The antibody Fv described here covered a surface of a Clostridium phage protein made up of an aspartate-rich loop, the short helical segments on either side of it, and part of a strand. Charged side chains lay there among exposed hydrophobic ones. All structures and outcomes below came from computational prediction, and none was tested in the laboratory.

Target sequence: MLDNVFETIVIGSNTEFLDIPEKDFFSNYDRLDIESAQSFAEKYFSMREKNGTPYVKDIKIDNSIHRVKIIVDVYKKKDEDIENSFISMSDEI

Starting design: VH: EVQLVESGGGLVKPGGSLRLSCAASGFTFSDYNMHWVRQAPGKGLEWVSSISSRRGTTYYADSVKGRFTISRDNSGNSLFLQMNSLRVEDTAVYYCARETDDYGGGTLSYELENWGQGTLVTVSS VL: QSVLTQTPSASGTPGQRVTISCSGSRSNIGLFGVYWFQQFPGAAPQLLIYRNDERPSGVPARFSGSKSDTSASLAISGLRSEDEAHYYCAAYDDSLRRTVFGGGTKVTVL

Predicted complex (target, then binder):
Amino acid sequence: MLDNVFETIVIGSNTEFLDIPEKDFFSNYDRLDIESAQSFAEKYFSMREKNGTPYVKDIKIDNSIHRVKIIVDVYKKKDEDIENSFISMSDEI
Amino acid sequence: EVQLVESGGGLVKPGGSLRLSCAASGFTFSDYNMHWVRQAPGKGLEWVSSISSRRGTTYYADSVKGRFTISRDNSGNSLFLQMNSLRVEDTAVYYCARETDDYGGGTLSYELENWGQGTLVTVSS
Amino acid sequence: QSVLTQTPSASGTPGQRVTISCSGSRSNIGLFGVYWFQQFPGAAPQLLIYRNDERPSGVPARFSGSKSDTSASLAISGLRSEDEAHYYCAAYDDSLRRTVFGGGTKVTVL
Repeated sequence: MLDNVFETIVIGSNTEFLDIPEKDFFSNYDRLDIESAQSFAEKYFSMREKNGTPYVKDIKIDNSIHRVKIIVDVYKKKDEDIENSFISMSDEI
Repeated sequence: EVQLVESGGGLVKPGGSLRLSCAASGFTFSDYNMHWVRQAPGKGLEWVSSISSRRGTTYYADSVKGRFTISRDNSGNSLFLQMNSLRVEDTAVYYCARETDDYGGGTLSYELENWGQGTLVTVSS
Repeated sequence: QSVLTQTPSASGTPGQRVTISCSGSRSNIGLFGVYWFQQFPGAAPQLLIYRNDERPSGVPARFSGSKSDTSASLAISGLRSEDEAHYYCAAYDDSLRRTVFGGGTKVTVL
């Protein structure tokens, strides 16, 4: 259902841009605010099975092209945390 | 021309009920989020309730939640506020207001751009 | 208590510039555009400024708005006797998910 979402990932940062048709966003939300944008981003990440947890940082509407823009920071488990989990599991054996 | 005309105000005793109406004309009523805002005599503006255009979702100020019910009839171009268990502090002029549908310029303000002339509700023994 | 803070009054003589302040927070003015109403005694509020600094058709250019961080200002240049009214700031609040208002500023023309 989210086929028309465009993503831009900023190289070297945890920032990602979600660009959504106005019609698609407002079919499920009454307004664009931080809470509704956060709900959208979490649903989008879950449906696309994306790694990490999105946190909305900014929102805007581009009326000229009828699109909603949601800027998120994405926080993933550190490689250190994954490595430590593996070491801990080995100790248990 | 956008017009909003409130009616249904009057004098009522505490614990009583009133139903306010707002007749809308000059625009496609079903496209707009609508609000009730009140103003006690000599006081400022207080947001009371809103109802969304697209989903019909209702929102209420904590001071009225559970006592007031907002509704709309899109085919009849009308907004309503059912007020139950009225209290003296509900005494105010009640305004119907239309929220903008224009999100231009990248700045979101969601302004209440058109207002009716108001209807007075007096809650008194 | 109003969520947005305005001084309760301001005054000037005809021709002067009067400035009204509106103080909010990151959840309202910090995220969303501020808008302003003019209200004459016995009348409904009328939209005066929206999106921080835009004027609806018919509002004179002597009314101007600005915003810096979480605060906003309305300025009336060339003050006239017909500008004597109450002025309210307003914004959408992300935390409360509703419209919030200032307490109003009464402008008096001396």

Residues are numbered sequentially along each chain, not by an antibody scheme. Binder residues carry the prefix VH or VL, and all others belong to the target. In the starting model, CDR-H2 gathered around Asp30, VH Glu99 formed a salt bridge with Arg31, and CDR-H3 reached across Leu32 to Ile61. The light chain covered Asp33, Ile34, Glu35 and Ile59. Each round was built on and compared with the parent, the best design up to that point.

Round 1 combined VH Y59R with VL F32W, and predicted affinity fell sharply. In the parent, VH Tyr59 had hydrogen-bonded to Asp30, and VL Phe32 had rested against Asp33 and Ile59. The variant could not be placed reliably on the target, so its contacts were unknown. Although arginine can pair with aspartate, that possibility did not rescue the design, and the loss could not be assigned to either substitution.

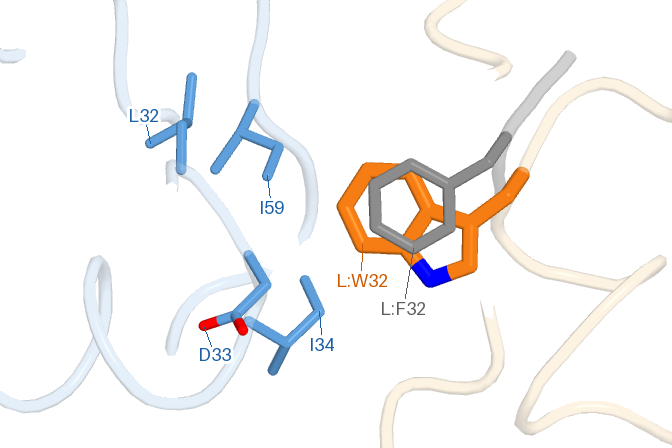
VL F32W near Leu32, Asp33, Ile34 and Ile59, with the old side chain in gray, the new one in orange and target residues in blue. Throughout, dashed lines are the polar contacts of just the one model drawn; the text follows the consensus of the predictions, so the two can differ.

In round 2, VH L108I raised predicted affinity. Leucine at this CDR-H3 position had lain against Leu32 and Ile61, whereas isoleucine met Lys60 and Ile61, and the backbone of VH Gly104 gained a hydrogen bond to Asn63. Moving the branch point closer to the backbone kept the side chain hydrophobic and may have seated the loop better along the strand. This design became the parent.

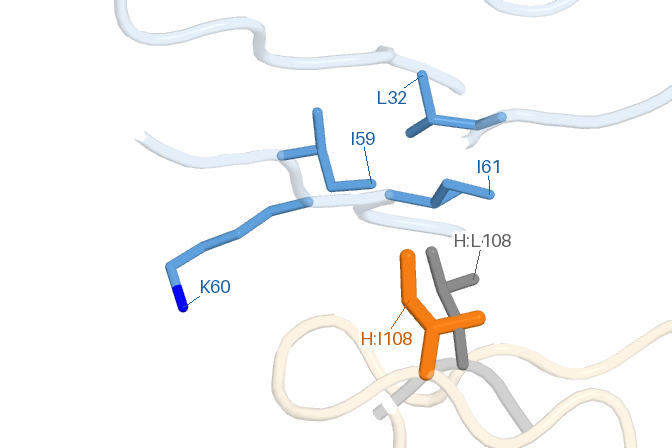
VH L108I beside Leu32, Ile59, Lys60 and Ile61.

Round 3 introduced VH R54L and VH Y110W, with a large fall in predicted affinity. VH Arg54 had leaned on Phe26, which the shorter leucine only grazed. VH Tyr110 had lain against Arg31 and hydrogen-bonded to the Leu32 backbone; tryptophan contacted Phe26, Arg31 and Leu32 but lacked that bond. VH Arg55 gained a bond to the Asn28 backbone, while the one from VH Gly104 to Asn63 disappeared. The wider aromatic contact perhaps made up poorly for the lost hydroxyl, though the two substitutions were not separated.

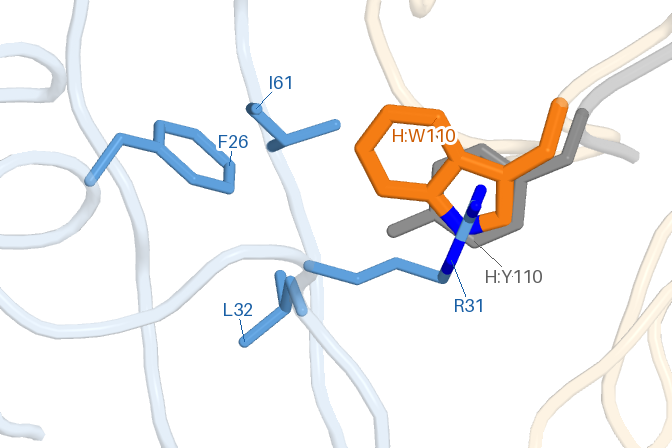
VH Y110W with Phe26, Arg31, Leu32 and Ile61.

Predicted affinity also fell with VH Y103D in round 4. The tyrosine had contacted Ile61 and Asn63, with a backbone hydrogen bond to the latter. Aspartate retained only the Ile61 contact and brought a negative charge close to Glu22. Reduced surface contact and charge repulsion probably both contributed, even though VH Arg55 again bonded to the Asn28 backbone.

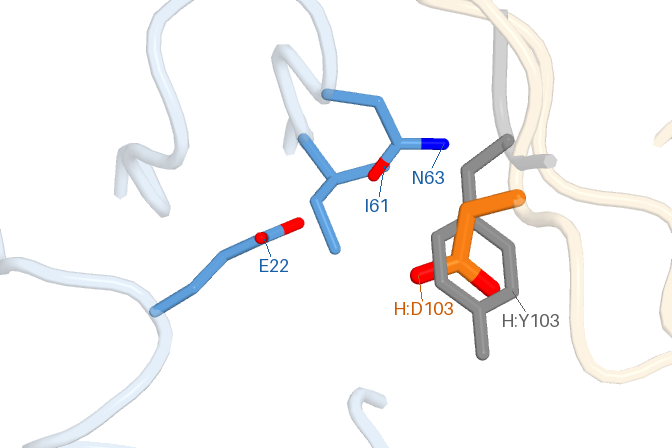
VH Y103D among Glu22, Ile61 and Asn63.

Round 5 tested VL D94Y, which lowered predicted affinity. This CDR-L3 aspartate had sat near the like-charged Asp33, but it had also touched Ile34 and hydrogen-bonded to its backbone. Tyrosine spread over Asp33, Ile34 and Glu35 without making the bond, and VL Arg97 lost its salt bridge to Asp33 and its close packing with Glu35. The ring seemed to relieve a repulsion at the cost of more useful polar contacts.

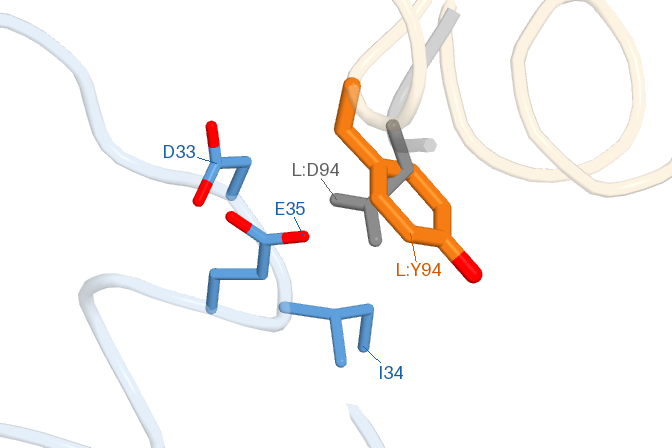
VL D94Y next to Asp33, Ile34 and Glu35.

Round 6 paired VH R55F with VH G106D, and predicted affinity rose. Like the arginine before it, VH Phe55 lay along Asn28, Tyr29 and Asp30, and its backbone now hydrogen-bonded to Asp30. The site therefore appeared not to need a positive charge. VH Asp106, like the glycine, only brushed Lys60 and Ile61. Elsewhere, VH Ile108 gained contact with Ile59 and VH Tyr59 lost its bond to Asp30. Neither substitution could be credited alone, and both passed into the new parent.

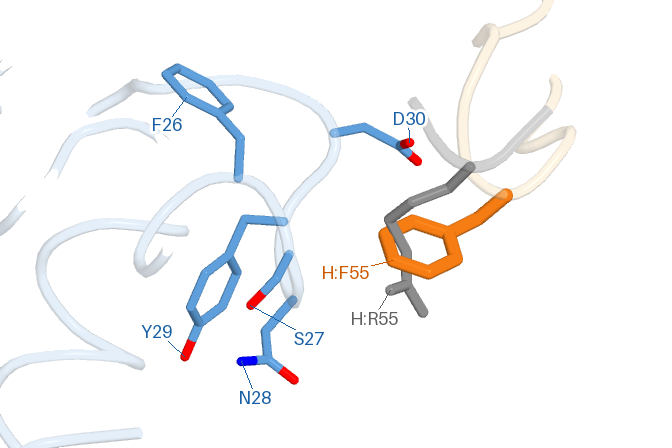
VH R55F along the target segment from Phe26 to Asp30.

With VH Y110A and VL D94Y in round 7, predicted affinity dropped steeply. No dependable complex was obtained. Alanine could supply neither the ring that had covered Arg31 nor the hydroxyl suited to the Leu32 backbone, and VL D94Y had already been unfavorable alone. The pair plausibly removed two neighboring backbone anchors, at Leu32 and Ile34.

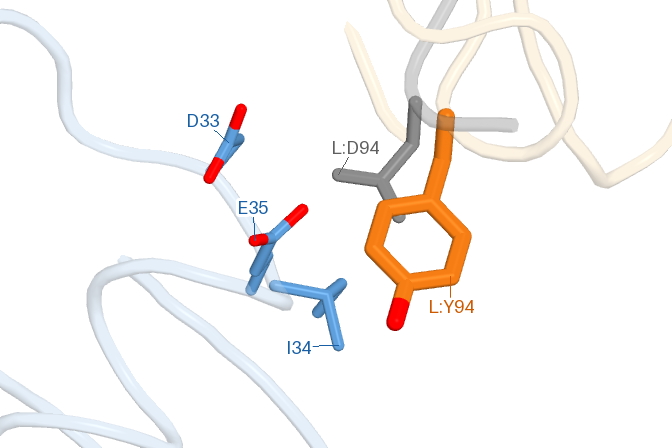
VL D94Y near Asp33, Ile34 and Glu35, with the variant laid onto the parent's pose.

Round 8, VH F55E with VL Y92F, likewise brought a large fall in predicted affinity. The binding mode became uncertain, leaving only the parent's contacts as a guide. Glutamate would have put a negative charge where VH Phe55 had met Asp30. VL Tyr92 had contacted Arg31 and Asp33 and hydrogen-bonded to the latter, which a phenylalanine side chain cannot do. Either change could have been costly.

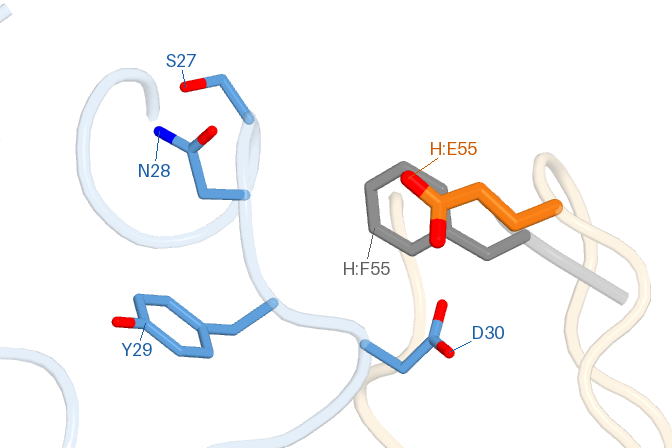
VH F55E beside Ser27, Asn28, Tyr29 and Asp30, with the variant superposed on the parent's pose.

In round 9, predicted affinity fell after VL R97T. Arginine had formed salt bridges with both Asp33 and Glu35, whereas the short, neutral threonine scarcely reached Glu35. This acidic pair appeared to favor a long, positively charged partner.

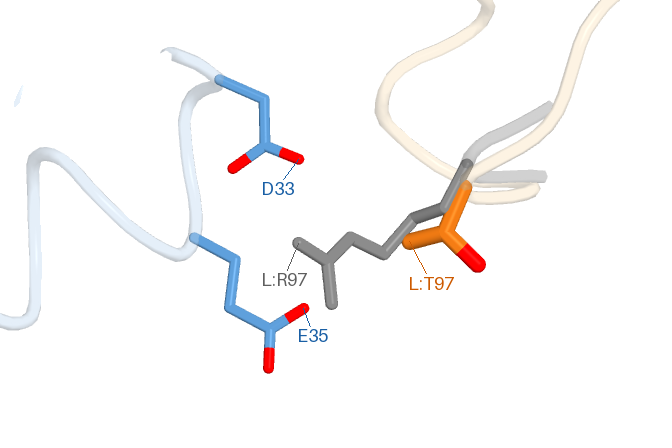
VL R97T facing Asp33 and Glu35.

VH G105R and VL F32W were combined in round 10, and predicted affinity fell a long way. VH Gly105 had skimmed Ile61, Asp62 and Asn63; arginine only skimmed Ile61 and found no salt bridge. VL Trp32 added Leu32 to the Asp33 and Ile59 contacts of phenylalanine. However, VH Tyr103 lost its packing with Ile61, VH Ile108 with Ile59, and VL Tyr92 with Asp33. The added bulk may have displaced neighboring side chains. Both designs containing VL Trp32 had fared poorly, but each carried a second substitution.

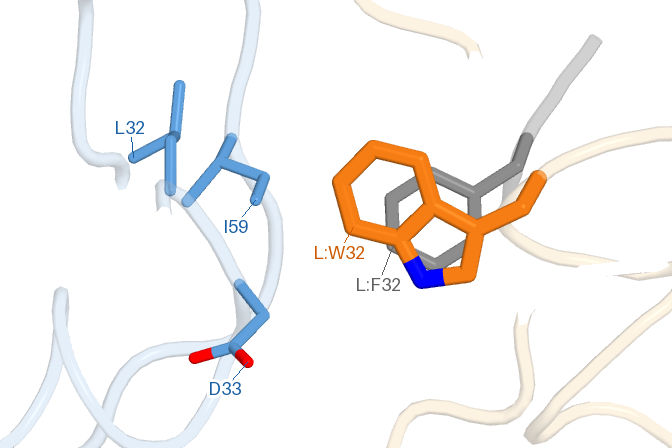
VL F32W against Leu32, Asp33 and Ile59.

VL S95T, in round 11, left predicted affinity essentially unchanged. Neither serine nor threonine made a persistent contact with the target, so the extra methyl group presumably had little to act on. The parent was retained.

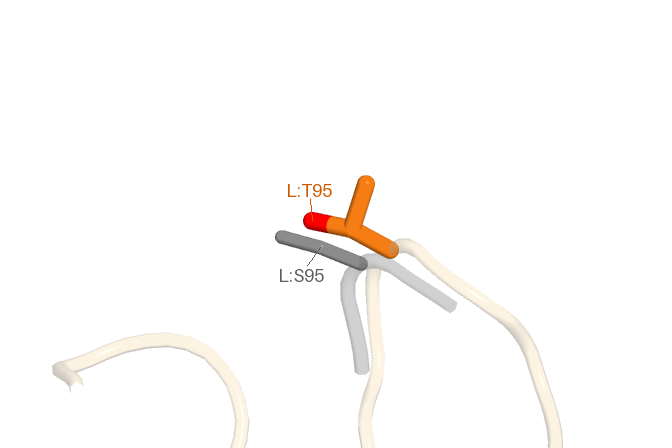
VL S95T, with no target residue close enough to be drawn.

Round 12 made the substitution VH S52V, and predicted affinity declined. Serine had hydrogen-bonded to Asp30. Valine still touched that residue but offered its carboxylate no donor, and the backbone bond from VH Phe55 to Asp30 was also lost. A small hydroxyl group seemed the better match for this charge.

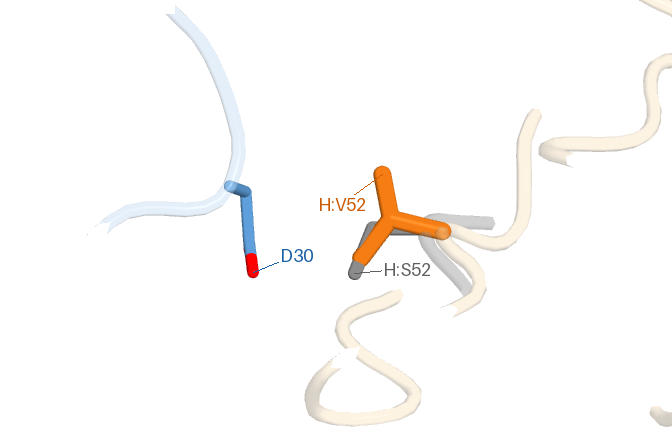
VH S52V next to Asp30.

A fall in predicted affinity followed VH D102G in round 13. The aspartate had made only glancing contact with Asn63, and glycine made no lasting contact at all. These contacts did not explain the result, although glycine might have loosened CDR-H3.

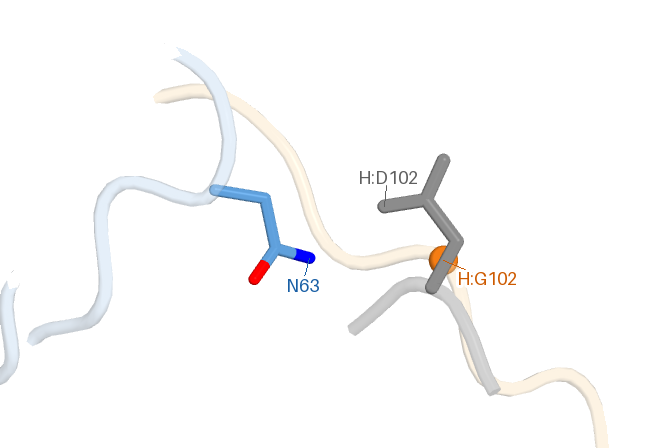
VH D102G near Asn63.

In round 14, VL D94K caused a large drop in predicted affinity. A positive charge near Asp33 might have seemed complementary, yet the variant yielded no trustworthy binding geometry. As with tyrosine, a longer side chain may have been unable to reproduce the aspartate's bond to the Ile34 backbone. Lysine might also have repelled VL Arg97.

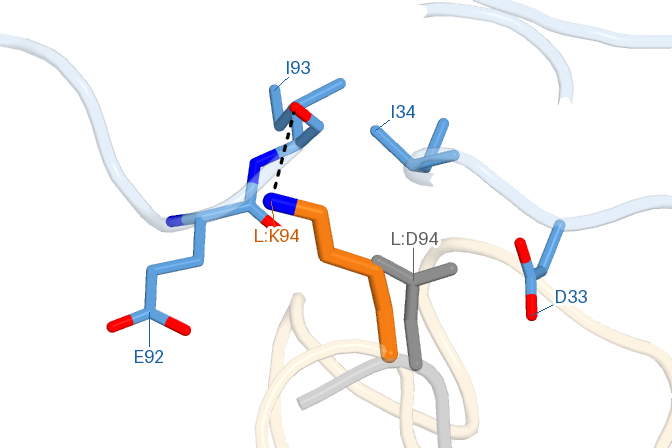
VL D94K with the target's Asp33, Ile34, Glu92 and Ile93.

Round 15 brought together VL F32Y and VL D94S, and predicted affinity rose. VL Tyr32 kept the Asp33 contact, gave up that with Ile59, and hydrogen-bonded to the Leu32 backbone. VL Ser94 preserved the bond to the Ile34 backbone without placing a negative charge beside Asp33. In the heavy chain, VH Tyr103 gained contact with Asn63 and VH Asp106 with Ile61, though the latter also approached the like-charged Asp62. VH Arg54 lost its packing with Phe26, and VH Phe55 its backbone bond to Asp30. Both new hydroxyls plausibly helped, but their shares were not resolved. The pair was carried forward.

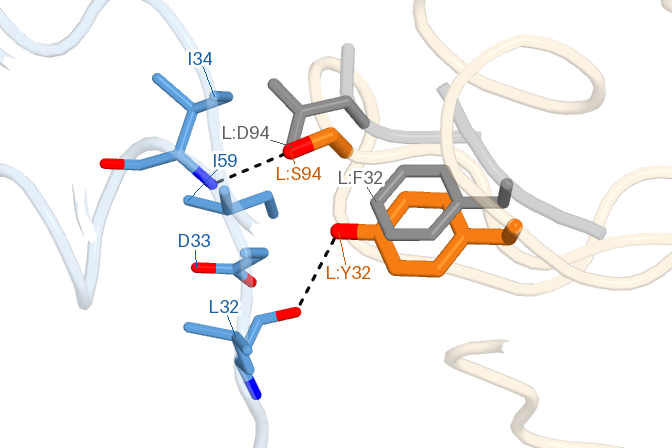
VL F32Y and VL D94S with Leu32, Asp33, Ile34 and Ile59.

Round 16 applied VH Y59W and VL Y32M, which reduced predicted affinity. VH Tyr59 had by then only grazed Arg31, whereas tryptophan settled against Asp30. Methionine lost the tyrosine's bond to Leu32 and its packing with Asp33, making only faint contact with Leu32 and Ile59. VH Arg54 and VH Phe55 recovered the contacts lost in the previous round, and VL Ser94 moved against Ile34. However, VH Tyr103 withdrew from Phe26 and Asn63, and VH Asp106 from Ile61. Losing the phenol at VL position 32 was a plausible cause, although it was not isolated.

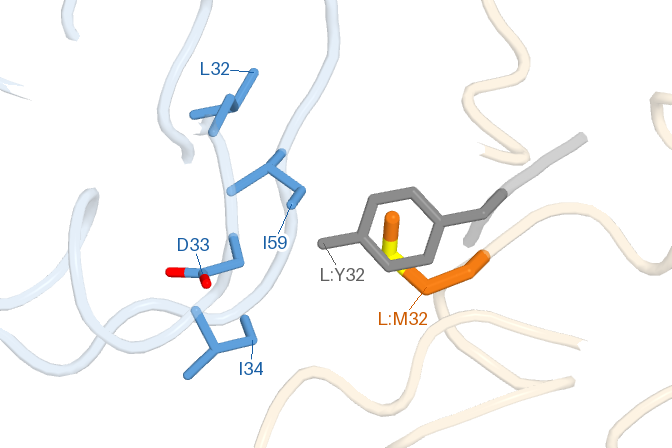
VL Y32M near Leu32, Asp33, Ile34 and Ile59.

The round 15 design was thus the best overall, with predicted affinity far above that of the starting Fv. It carried VH R55F, VH G106D, VH L108I, VL F32Y and VL D94S. Its confidently modelled interface also showed VL Arg26 forming a salt bridge with Asp58 and a hydrogen bond to the Lys57 backbone.

Final design: VH: EVQLVESGGGLVKPGGSLRLSCAASGFTFSDYNMHWVRQAPGKGLEWVSSISSRFGTTYYADSVKGRFTISRDNSGNSLFLQMNSLRVEDTAVYYCARETDDYGGDTISYELENWGQGTLVTVSS VL: QSVLTQTPSASGTPGQRVTISCSGSRSNIGLYGVYWFQQFPGAAPQLLIYRNDERPSGVPARFSGSKSDTSASLAISGLRSEDEAHYYCAAYDSSLRRTVFGGGTKVTVL

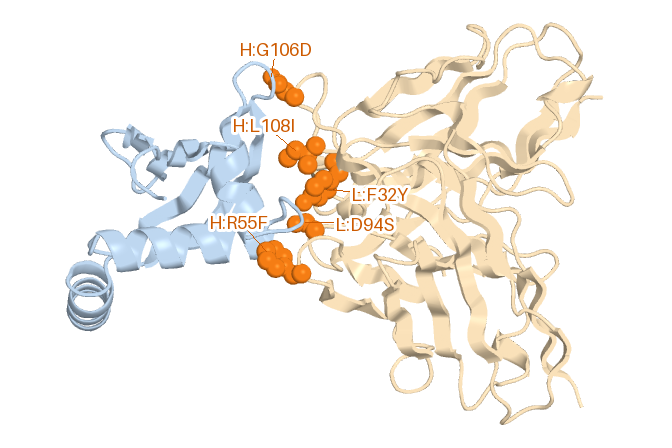
The whole final complex, with the target in pale blue, the binder in pale orange and side chains that differ from the start as orange spheres.

Overall, the predictions favored a binder that supplied precise polar partners to the stretch from Asp30 to Glu35. Single substitutions supported a small hydroxyl at VH 52 for Asp30 and arginine at VL 97 for Asp33 and Glu35. Along the strand, they supported isoleucine at VH 108 and tyrosine at VH 103. Paired substitutions pointed, less directly, to tyrosines at VH 110 and VL 32 for the Leu32 backbone, tyrosine at VL 92 for Asp33, a short hydrogen-bonding residue at VL 94 for the Ile34 backbone, and phenylalanine at VH 55. VH Glu99 paired with Arg31 in both the first and final models but was never varied. The predictions disfavored large side chains at VL 94, aspartate at VH 103, glycine at VH 102, and the loss of hydroxyls that bonded to the target. Designs containing glutamate at VH 55 or a newly introduced tryptophan also fell in predicted affinity, even where the larger ring touched more of the target.